A phenylalanine on a helix of the target, an MPN domain-containing protein from unclassified Acidobacteriota, offers its ring to the starting nanobody. Around it lie further hydrophobic side chains and, farther out, charged ones. All structures here are computed, and every change in binding is a prediction rather than a measurement.

Target sequence: MLEAIAAHARRDSPQECCGLLIGSDTEVIEAVATANIAQDPRRRYEVAPAEHFAQIRRCRDERSPDGTPLRVMGVYHSHPHSDPVPSPTDLEQAFEEFLYLIAGPAEPPGAMTIRGYRLRAGAFEVVELMEASIDDR

Starting nanobody: QVQLQESGGGLVQAGGSLRLSCVASGRSISNMAMVWFRQAPGKERKFVAAILGRATEAAESVKGRFTISRDNAKNTVHLQMNSLKPEDTAVYYCHSVLIPNDEEYWGKGTQVTVSS

The two are predicted to dock like this:
């Protein structure tokens, strides 16, 4: 999942990419790429409300592999030219309780790294990212 | 629970303007997708406009004439309707989806009538 986000970020650079995170409170099972409809996509991202609603509706019809309900539980986007740290604009746009993944430049040049955040009490808190193996059965 | 109350409907002449309001109670609208739908007599309910975070969308039939906005401090979403046409006549419904748990809520609707 994180590799797919990094690939999306590299492909769309120098524009910000964006997409939706599908899963539960504790686990992301899918990243869905969405078009960035911002007027200045080199500096901002916006997910179209229609794409977001489509995923909400899809999640009502689907379940995770263990039968738990799925939901849109987060958003990812990229910072093609700056660190993967939330901007003031990111803070203004954030929903409480959503997971926010930000892909940004890393070493060596051309590499991407991904950081996770949640909005709590008006500020982003760092979230440790763990990727579970699908094959661990 | 979330309750939604629409206001601002009424009778207006073609070319006129109205501003609809939808006040939410129970939860902050900052955690909601907020949508306006409308239903003309004898027809199906149709999407008008949505706001989610800072992103907005409007149906093609109202683009450039209707603007959706929100005031988080007043827990209110607005639909500014300009250049109204008789075909805009409908009951306008406020709809919300609570983020992240996806519960849906509907208002009772407010009538908008545009006379020629």
């Amino acid at each position: 999942m994180l590799e797919a986000i990094a690939a999306h970020a590299r492909r769309d650079s120098p524009q910000e990419c964006c997409g939706l995170l599908i899963g539960s409170d504790t686990e992301v099972i899918e990243a869905v790429a969405t078009a960035n409809i911002a007027q200045d996509p080199r500096r901002r991202y916006e997910v179209a409300p229609a794409e977001h609603f489509a995923q909400i509706r899809r999640c009502r019809d689907e379940r995770s592999p263990d039968g738990t309900p799925l939901r849109v539980m987060g958003v990812y986007h990229s910072h093609p030219h700056s660190d993967p740290v939330p901007s003031p604009t990111d803070l203004e746009q954030a929903f409480e309780e959503f997971l926010y993944l930000i892909a940004g430049p890393a070493e060596p040049p051309g590499a991407m790294t991904i950081r996770g955040y949640r909005l709590r009490a008006g500020a982003f808190e760092v979230v440790e990212l763990m990727e579970a193996s699908i094959d661990d059965r | 629970q979330v309750q939604l109350q629409e206001s601002g409907g009424g009778l207006v002449q073609a070319g006129g303007s109205l501003r609809l309001s939808c006040v939410a109670s129970g939860r902050s609208i900052s955690n909601m997708a907020m949508v306006w739908f409308r239903q003309a007599p004898g027809k199906e309910r149709k999407f008008v406009a949505a706001i989610l975070g800072r992103a907005t969308e409007a149906a093609e039939s109202v683009k450039g004439r209707f603007t959706i906005s929100r005031d988080n401090a007043k827990n209110t979403v607005h639909l500014q309707m300009n250049s109204l046409k008789p075909e805009d006549t409908a009951v306008y419904y406020c709809h919300s989806v609570l983020i992240p748990n996806d519960e849906e809520y509907w208002g009772k609707g407010t009538q908008v009538t545009v006379s020629s």

Residues are numbered sequentially along each chain, without an antibody numbering scheme. The ring is target F53, initially met by binder A33, V35, A50 and V97. Each step alters the template, the best design so far, and its substitutions are carried forward only if it improves on that template.

The first step, I99→V, is predicted to be deleterious. In CDR3, I99 packs against target F95 and F98, whereas the valine variant has no reliable pose. Valine is one carbon shorter and may not reach those rings well.

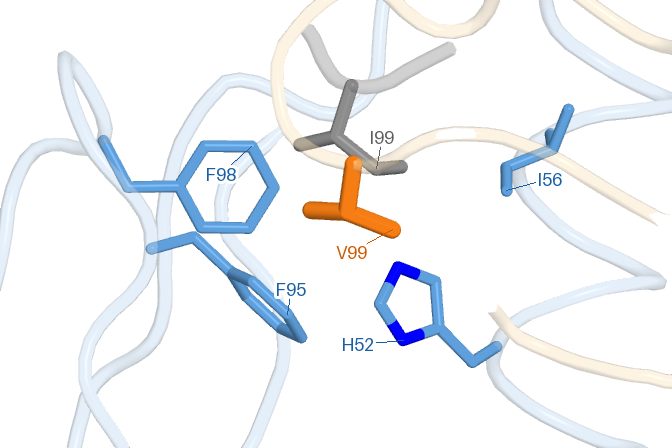
I99→V near target H52, I56, F95 and F98, with the old side chain gray, the new one orange and target residues blue. The close-ups each come from a single predicted structure, whose polar contacts are dashed; the discussion ignores those that don't recur across predictions.

With E104→T, predicted affinity falls. E104, also in CDR3, forms a salt bridge with target R60. The variant cannot be placed with confidence, plausibly because a short, neutral threonine cannot replace that charge pair.

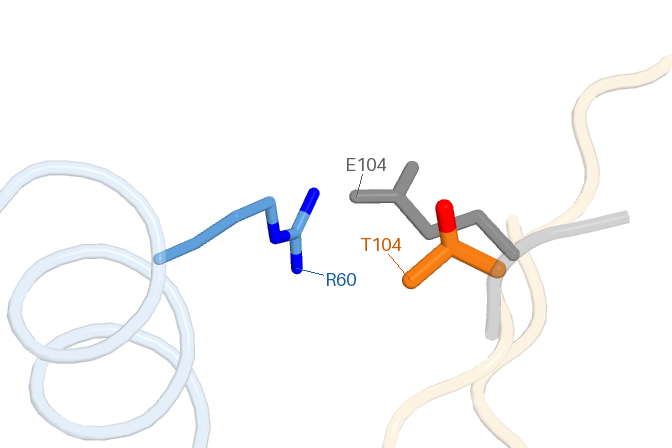
E104→T beside target R60.

S30→D/L52→Y/E104→K is disfavored by the calculation. Binder S30 in CDR1 only grazes target F95, but L52 in CDR2 nestles against target P49, H52 and F95. Tyrosine might crowd that spot, and lysine might repel target R60. With no dependable pose, the causes cannot be separated.

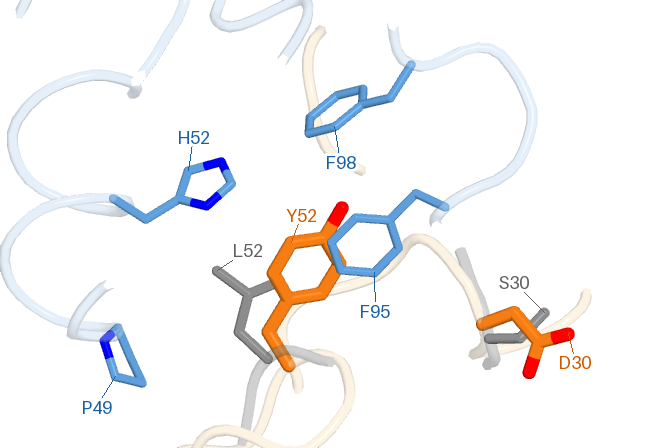
L52→Y and S30→D, laid onto the earlier pose, with target P49, H52, F95 and F98.

L52→T/G53→N/E104→M is less likely to bind, by the model. Binder G53 has little contact beyond brushing target F95, while the other substitutions remove the leucine's hydrophobic bulk and the charge facing target R60. The pose is uncertain, and no single substitution can be blamed.

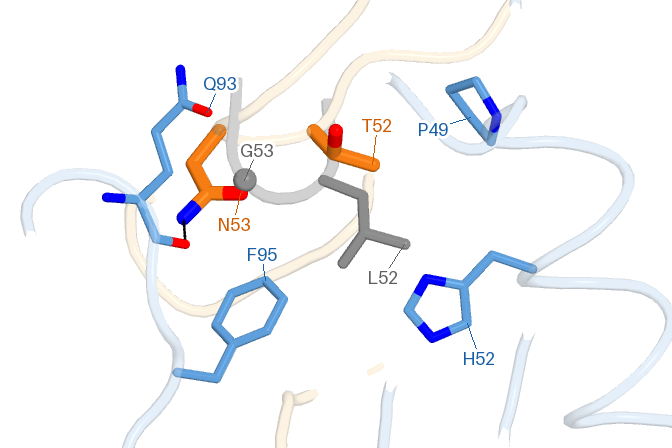
L52→T and G53→N near target P49, H52, Q93 and F95.

L52→D is inferior by the score and yields no credible pose. A carboxylate now replaces the leucine lying against target P49, H52 and F95. Taking a charge out of water is costly, so this largely nonpolar patch probably needs a hydrophobic partner.

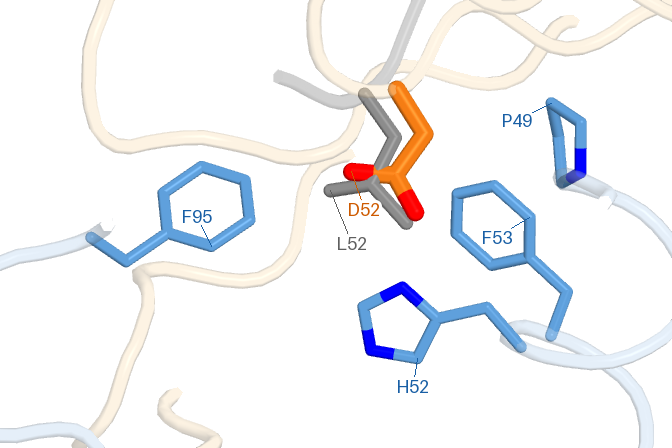
L52→D among target P49, H52, F53 and F95.

Predicted affinity rises with E57→S, which enters the template. In CDR2, serine keeps the glutamate's hydrogen bond to the backbone of target A50 and its packing on P49 and A50, giving up A48. Binder F37 and H95 now reach target F53, and binder F47 meets target A50, although binder A33 leaves F53. The smaller side chain may let the nanobody settle closer to the helix.

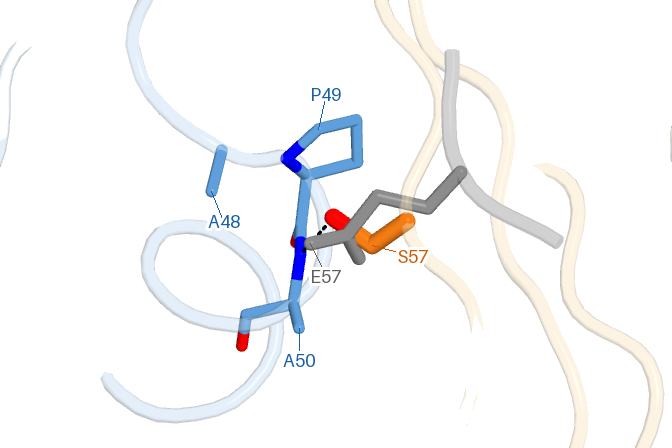
E57→S beside target A48, P49 and A50.

I51→V/L52→A/D102→G is strongly disfavored by the calculation, and its pose is unresolved. Binder I51 hardly meets target P49, but alanine removes most of the side chain of binder L52. In the template, D102 packs on target I56 and hydrogen-bonds through backbone with R60. Lost packing and a floppier CDR3 could both contribute.

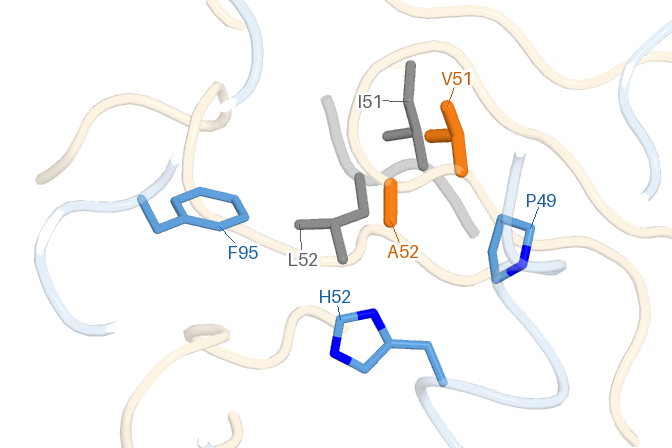
L52→A and I51→V near target P49, H52 and F95.

For V35→M/V97→Y/I99→F, predicted affinity falls. Binder M35 still touches target F53, and F99 adds target H52 and I56 to its contacts with F95 and F98. However, binder Y97 keeps only target I56, and both it and binder H95 lose F53. The added bulk may spoil the fit around that ring, outweighing the new contacts.

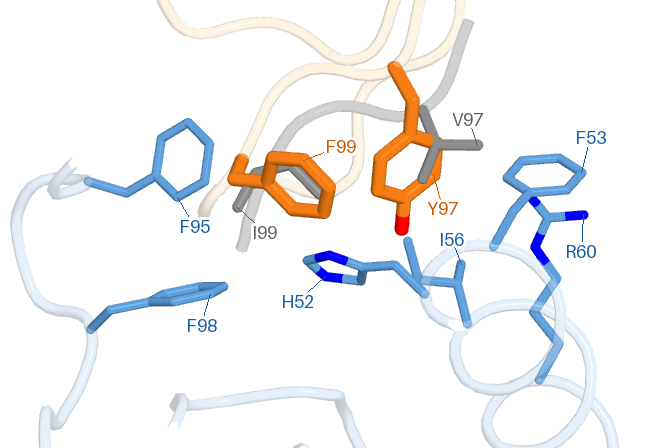
I99→F and V97→Y with target H52, F53, I56, R60, F95 and F98.

N31→P is predicted to be neutral, so the template stands. Either residue at this CDR1 position merely skims target F95. Binder E104 loses its packing against target R60, with little apparent consequence.

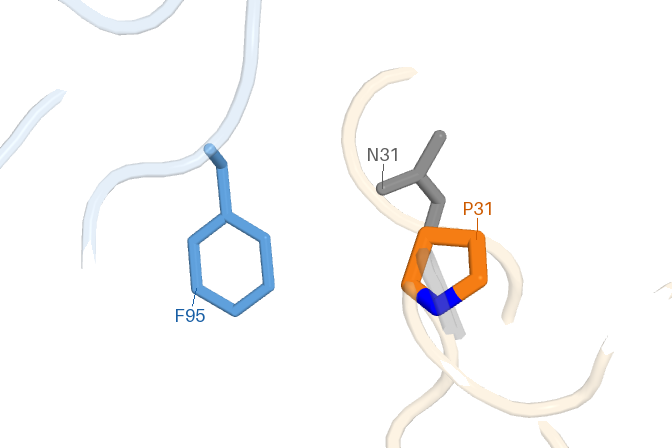
N31→P near target F95.

I99→S is far less likely to bind, by the model, and no trustworthy pose emerges. Small, polar serine offers little to target F95 and F98. Together with the milder setback for valine, this suggests that the position needs nonpolar reach.

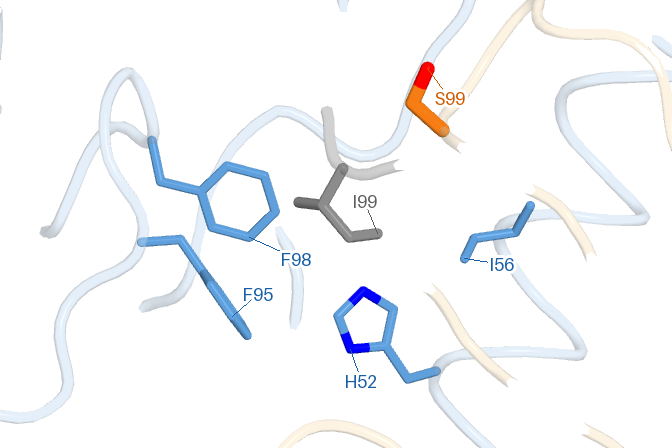
I99→S near target H52, I56, F95 and F98.

A33→L is predicted to be highly beneficial and is carried forward. The template's alanine in CDR1 has no steady contact, whereas leucine packs against target H52 and F53. Binder A50 also gains contact with target P49. Leucine probably fills a gap beside the rings, burying hydrophobic surface that alanine cannot reach.

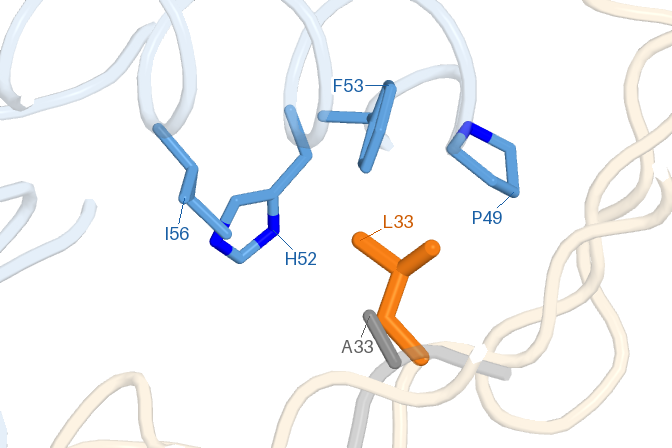
A33→L with target P49, H52, F53 and I56.

With I51→V/S57→M/D102→I, predicted affinity falls sharply and the placement becomes unreliable. Binder I51 is peripheral, but S57 hydrogen-bonds to the backbone of target A50, and D102 has a backbone hydrogen bond with target R60. Larger nonpolar residues could disturb either arrangement.

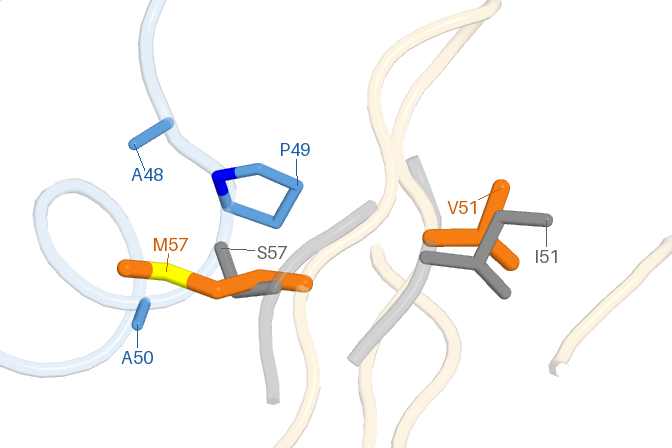
S57→M and I51→V near target A48, P49 and A50.

I51→Q/A55→Y/S57→W is far inferior by the score. Binder Q51 makes no lasting contact, while Y55 keeps alanine's packing on target E46 and P49 and adds a hydrogen bond to E46. W57 touches target P49, A50 and F53 but lacks serine's hydrogen bond. Binder L33 loses target H52, binder F47 loses target A50, and binder A50 loses target P49. The large rings may be propping the surfaces apart.

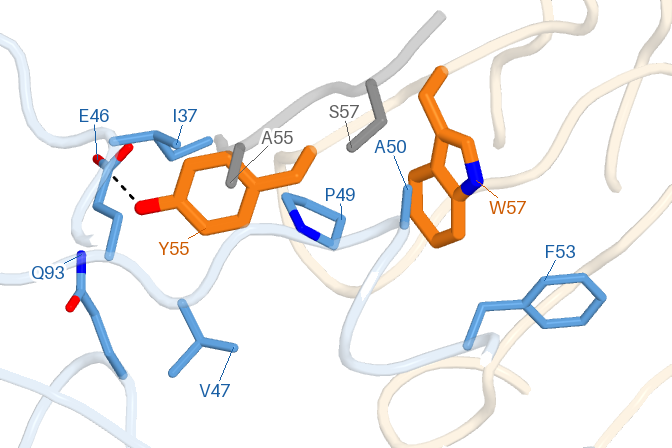
A55→Y and S57→W with target I37, E46, V47, P49, A50, F53 and Q93.

I99→M leaves predicted affinity essentially unchanged and is not kept. Methionine holds on to target F95 and trades F98 for H52, apparently an even exchange between hydrophobic side chains of similar size.

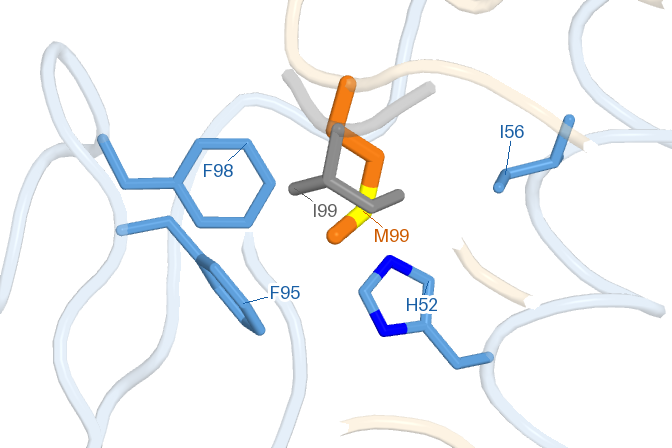
I99→M near target H52, I56, F95 and F98.

G53→N/I99→M/P100→E is favored by the calculation and becomes the template. Where glycine had no steady contact, binder N53 hydrogen-bonds to the backbone of target Q93 and packs on Q93 and F95. M99 retains target F95 and F98 and adds H52. Position 100 gives up proline's contact with F98, but both M99 and E100 make backbone hydrogen bonds with target R71, which also forms a salt bridge with binder D102. Since methionine alone is neutral, the gain presumably requires at least one of its companions.

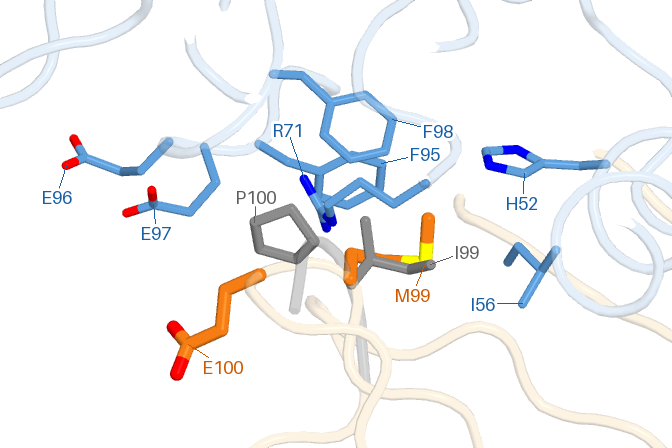
I99→M and P100→E with target H52, I56, R71, F95, E96, E97 and F98.

The calculation strongly disfavors A50→S/N53→Q/N101→L and finds no convincing pose. Serine makes binder A50 polar where it meets target P49, and the longer glutamine may miss the hydrogen bond to target Q93. Binder N101 only brushes target R71. Their separate effects remain unknown.

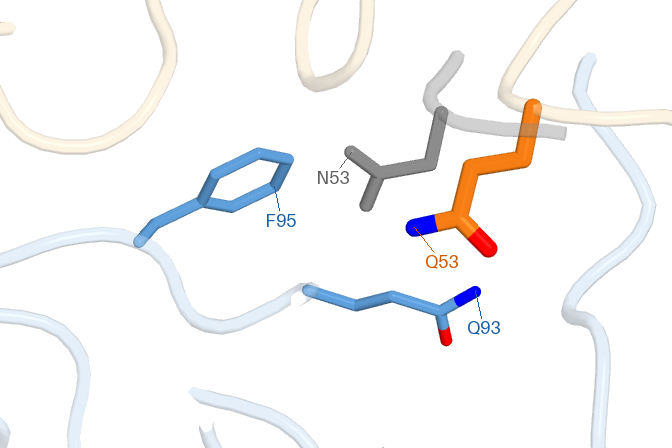
N53→Q beside target Q93 and F95.

T56→M is neutral in the prediction and is left behind. Both side chains sit at the margin of the interface in CDR2, scarcely touching target I37 and P49, which may explain the indifference.

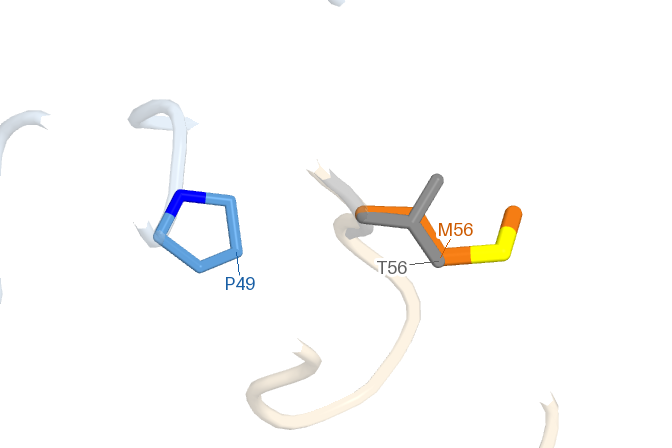
T56→M near target P49.

S57→H makes the nanobody much less likely to bind, by the model. Histidine still touches target A50 but loses the hydrogen bond to its backbone and the packing on P49. A bulky ring seems unable to reproduce serine's close fit.

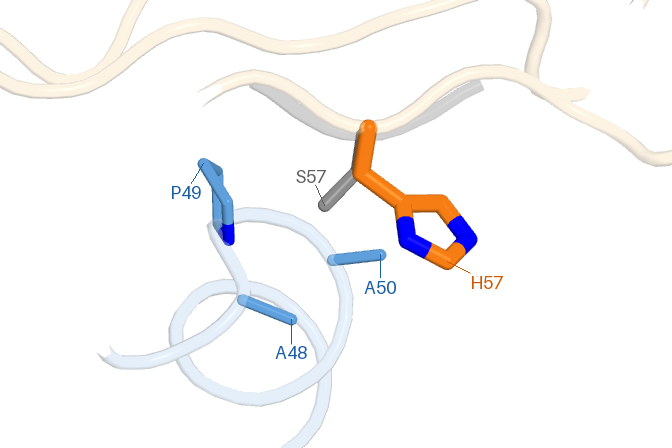
S57→H beside target A48, P49 and A50.

The best design overall carries A33→L/G53→N/E57→S/I99→M/P100→E. It is far superior to the start by the score, and its interface is predicted with confidence.

Final nanobody: QVQLQESGGGLVQAGGSLRLSCVASGRSISNMLMVWFRQAPGKERKFVAAILNRATSAAESVKGRFTISRDNAKNTVHLQMNSLKPEDTAVYYCHSVLMENDEEYWGKGTQVTVSS

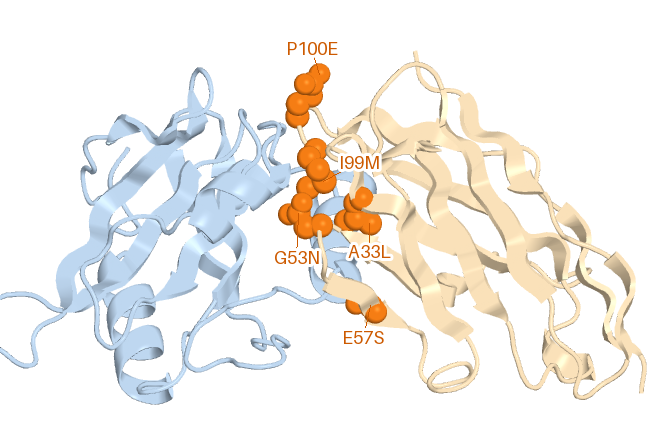
The final complex, with the target pale blue, the binder pale orange and side chains that differ from the start as orange spheres.

On this target, the predictions favor a snug hydrophobic cover over P49, H52, F53, I56, F95 and F98. Leucine at binder 33 gives the largest isolated gain, joining binder V35, F37, H95 and V97 around target F53. Binder 52 does best as leucine, and binder 99 as isoleucine or methionine.

Around this core, the favored design makes well-placed polar contacts. A small serine at binder 57 reaches the backbone of target A50, asparagine at binder 53 reaches that of Q93, and the CDR3 backbone engages target R71. Binder R54, D102 and E104 pair with target E92, R71 and R60 respectively, though only the last pairing is probed alone. Binder 31 and 56 appear tolerant. The predictions argue against shortening the side chain at binder 99, putting an acid at 52, placing a ring at 57 or removing the acid at 104, and they caution against added bulk that makes new contacts while displacing existing ones.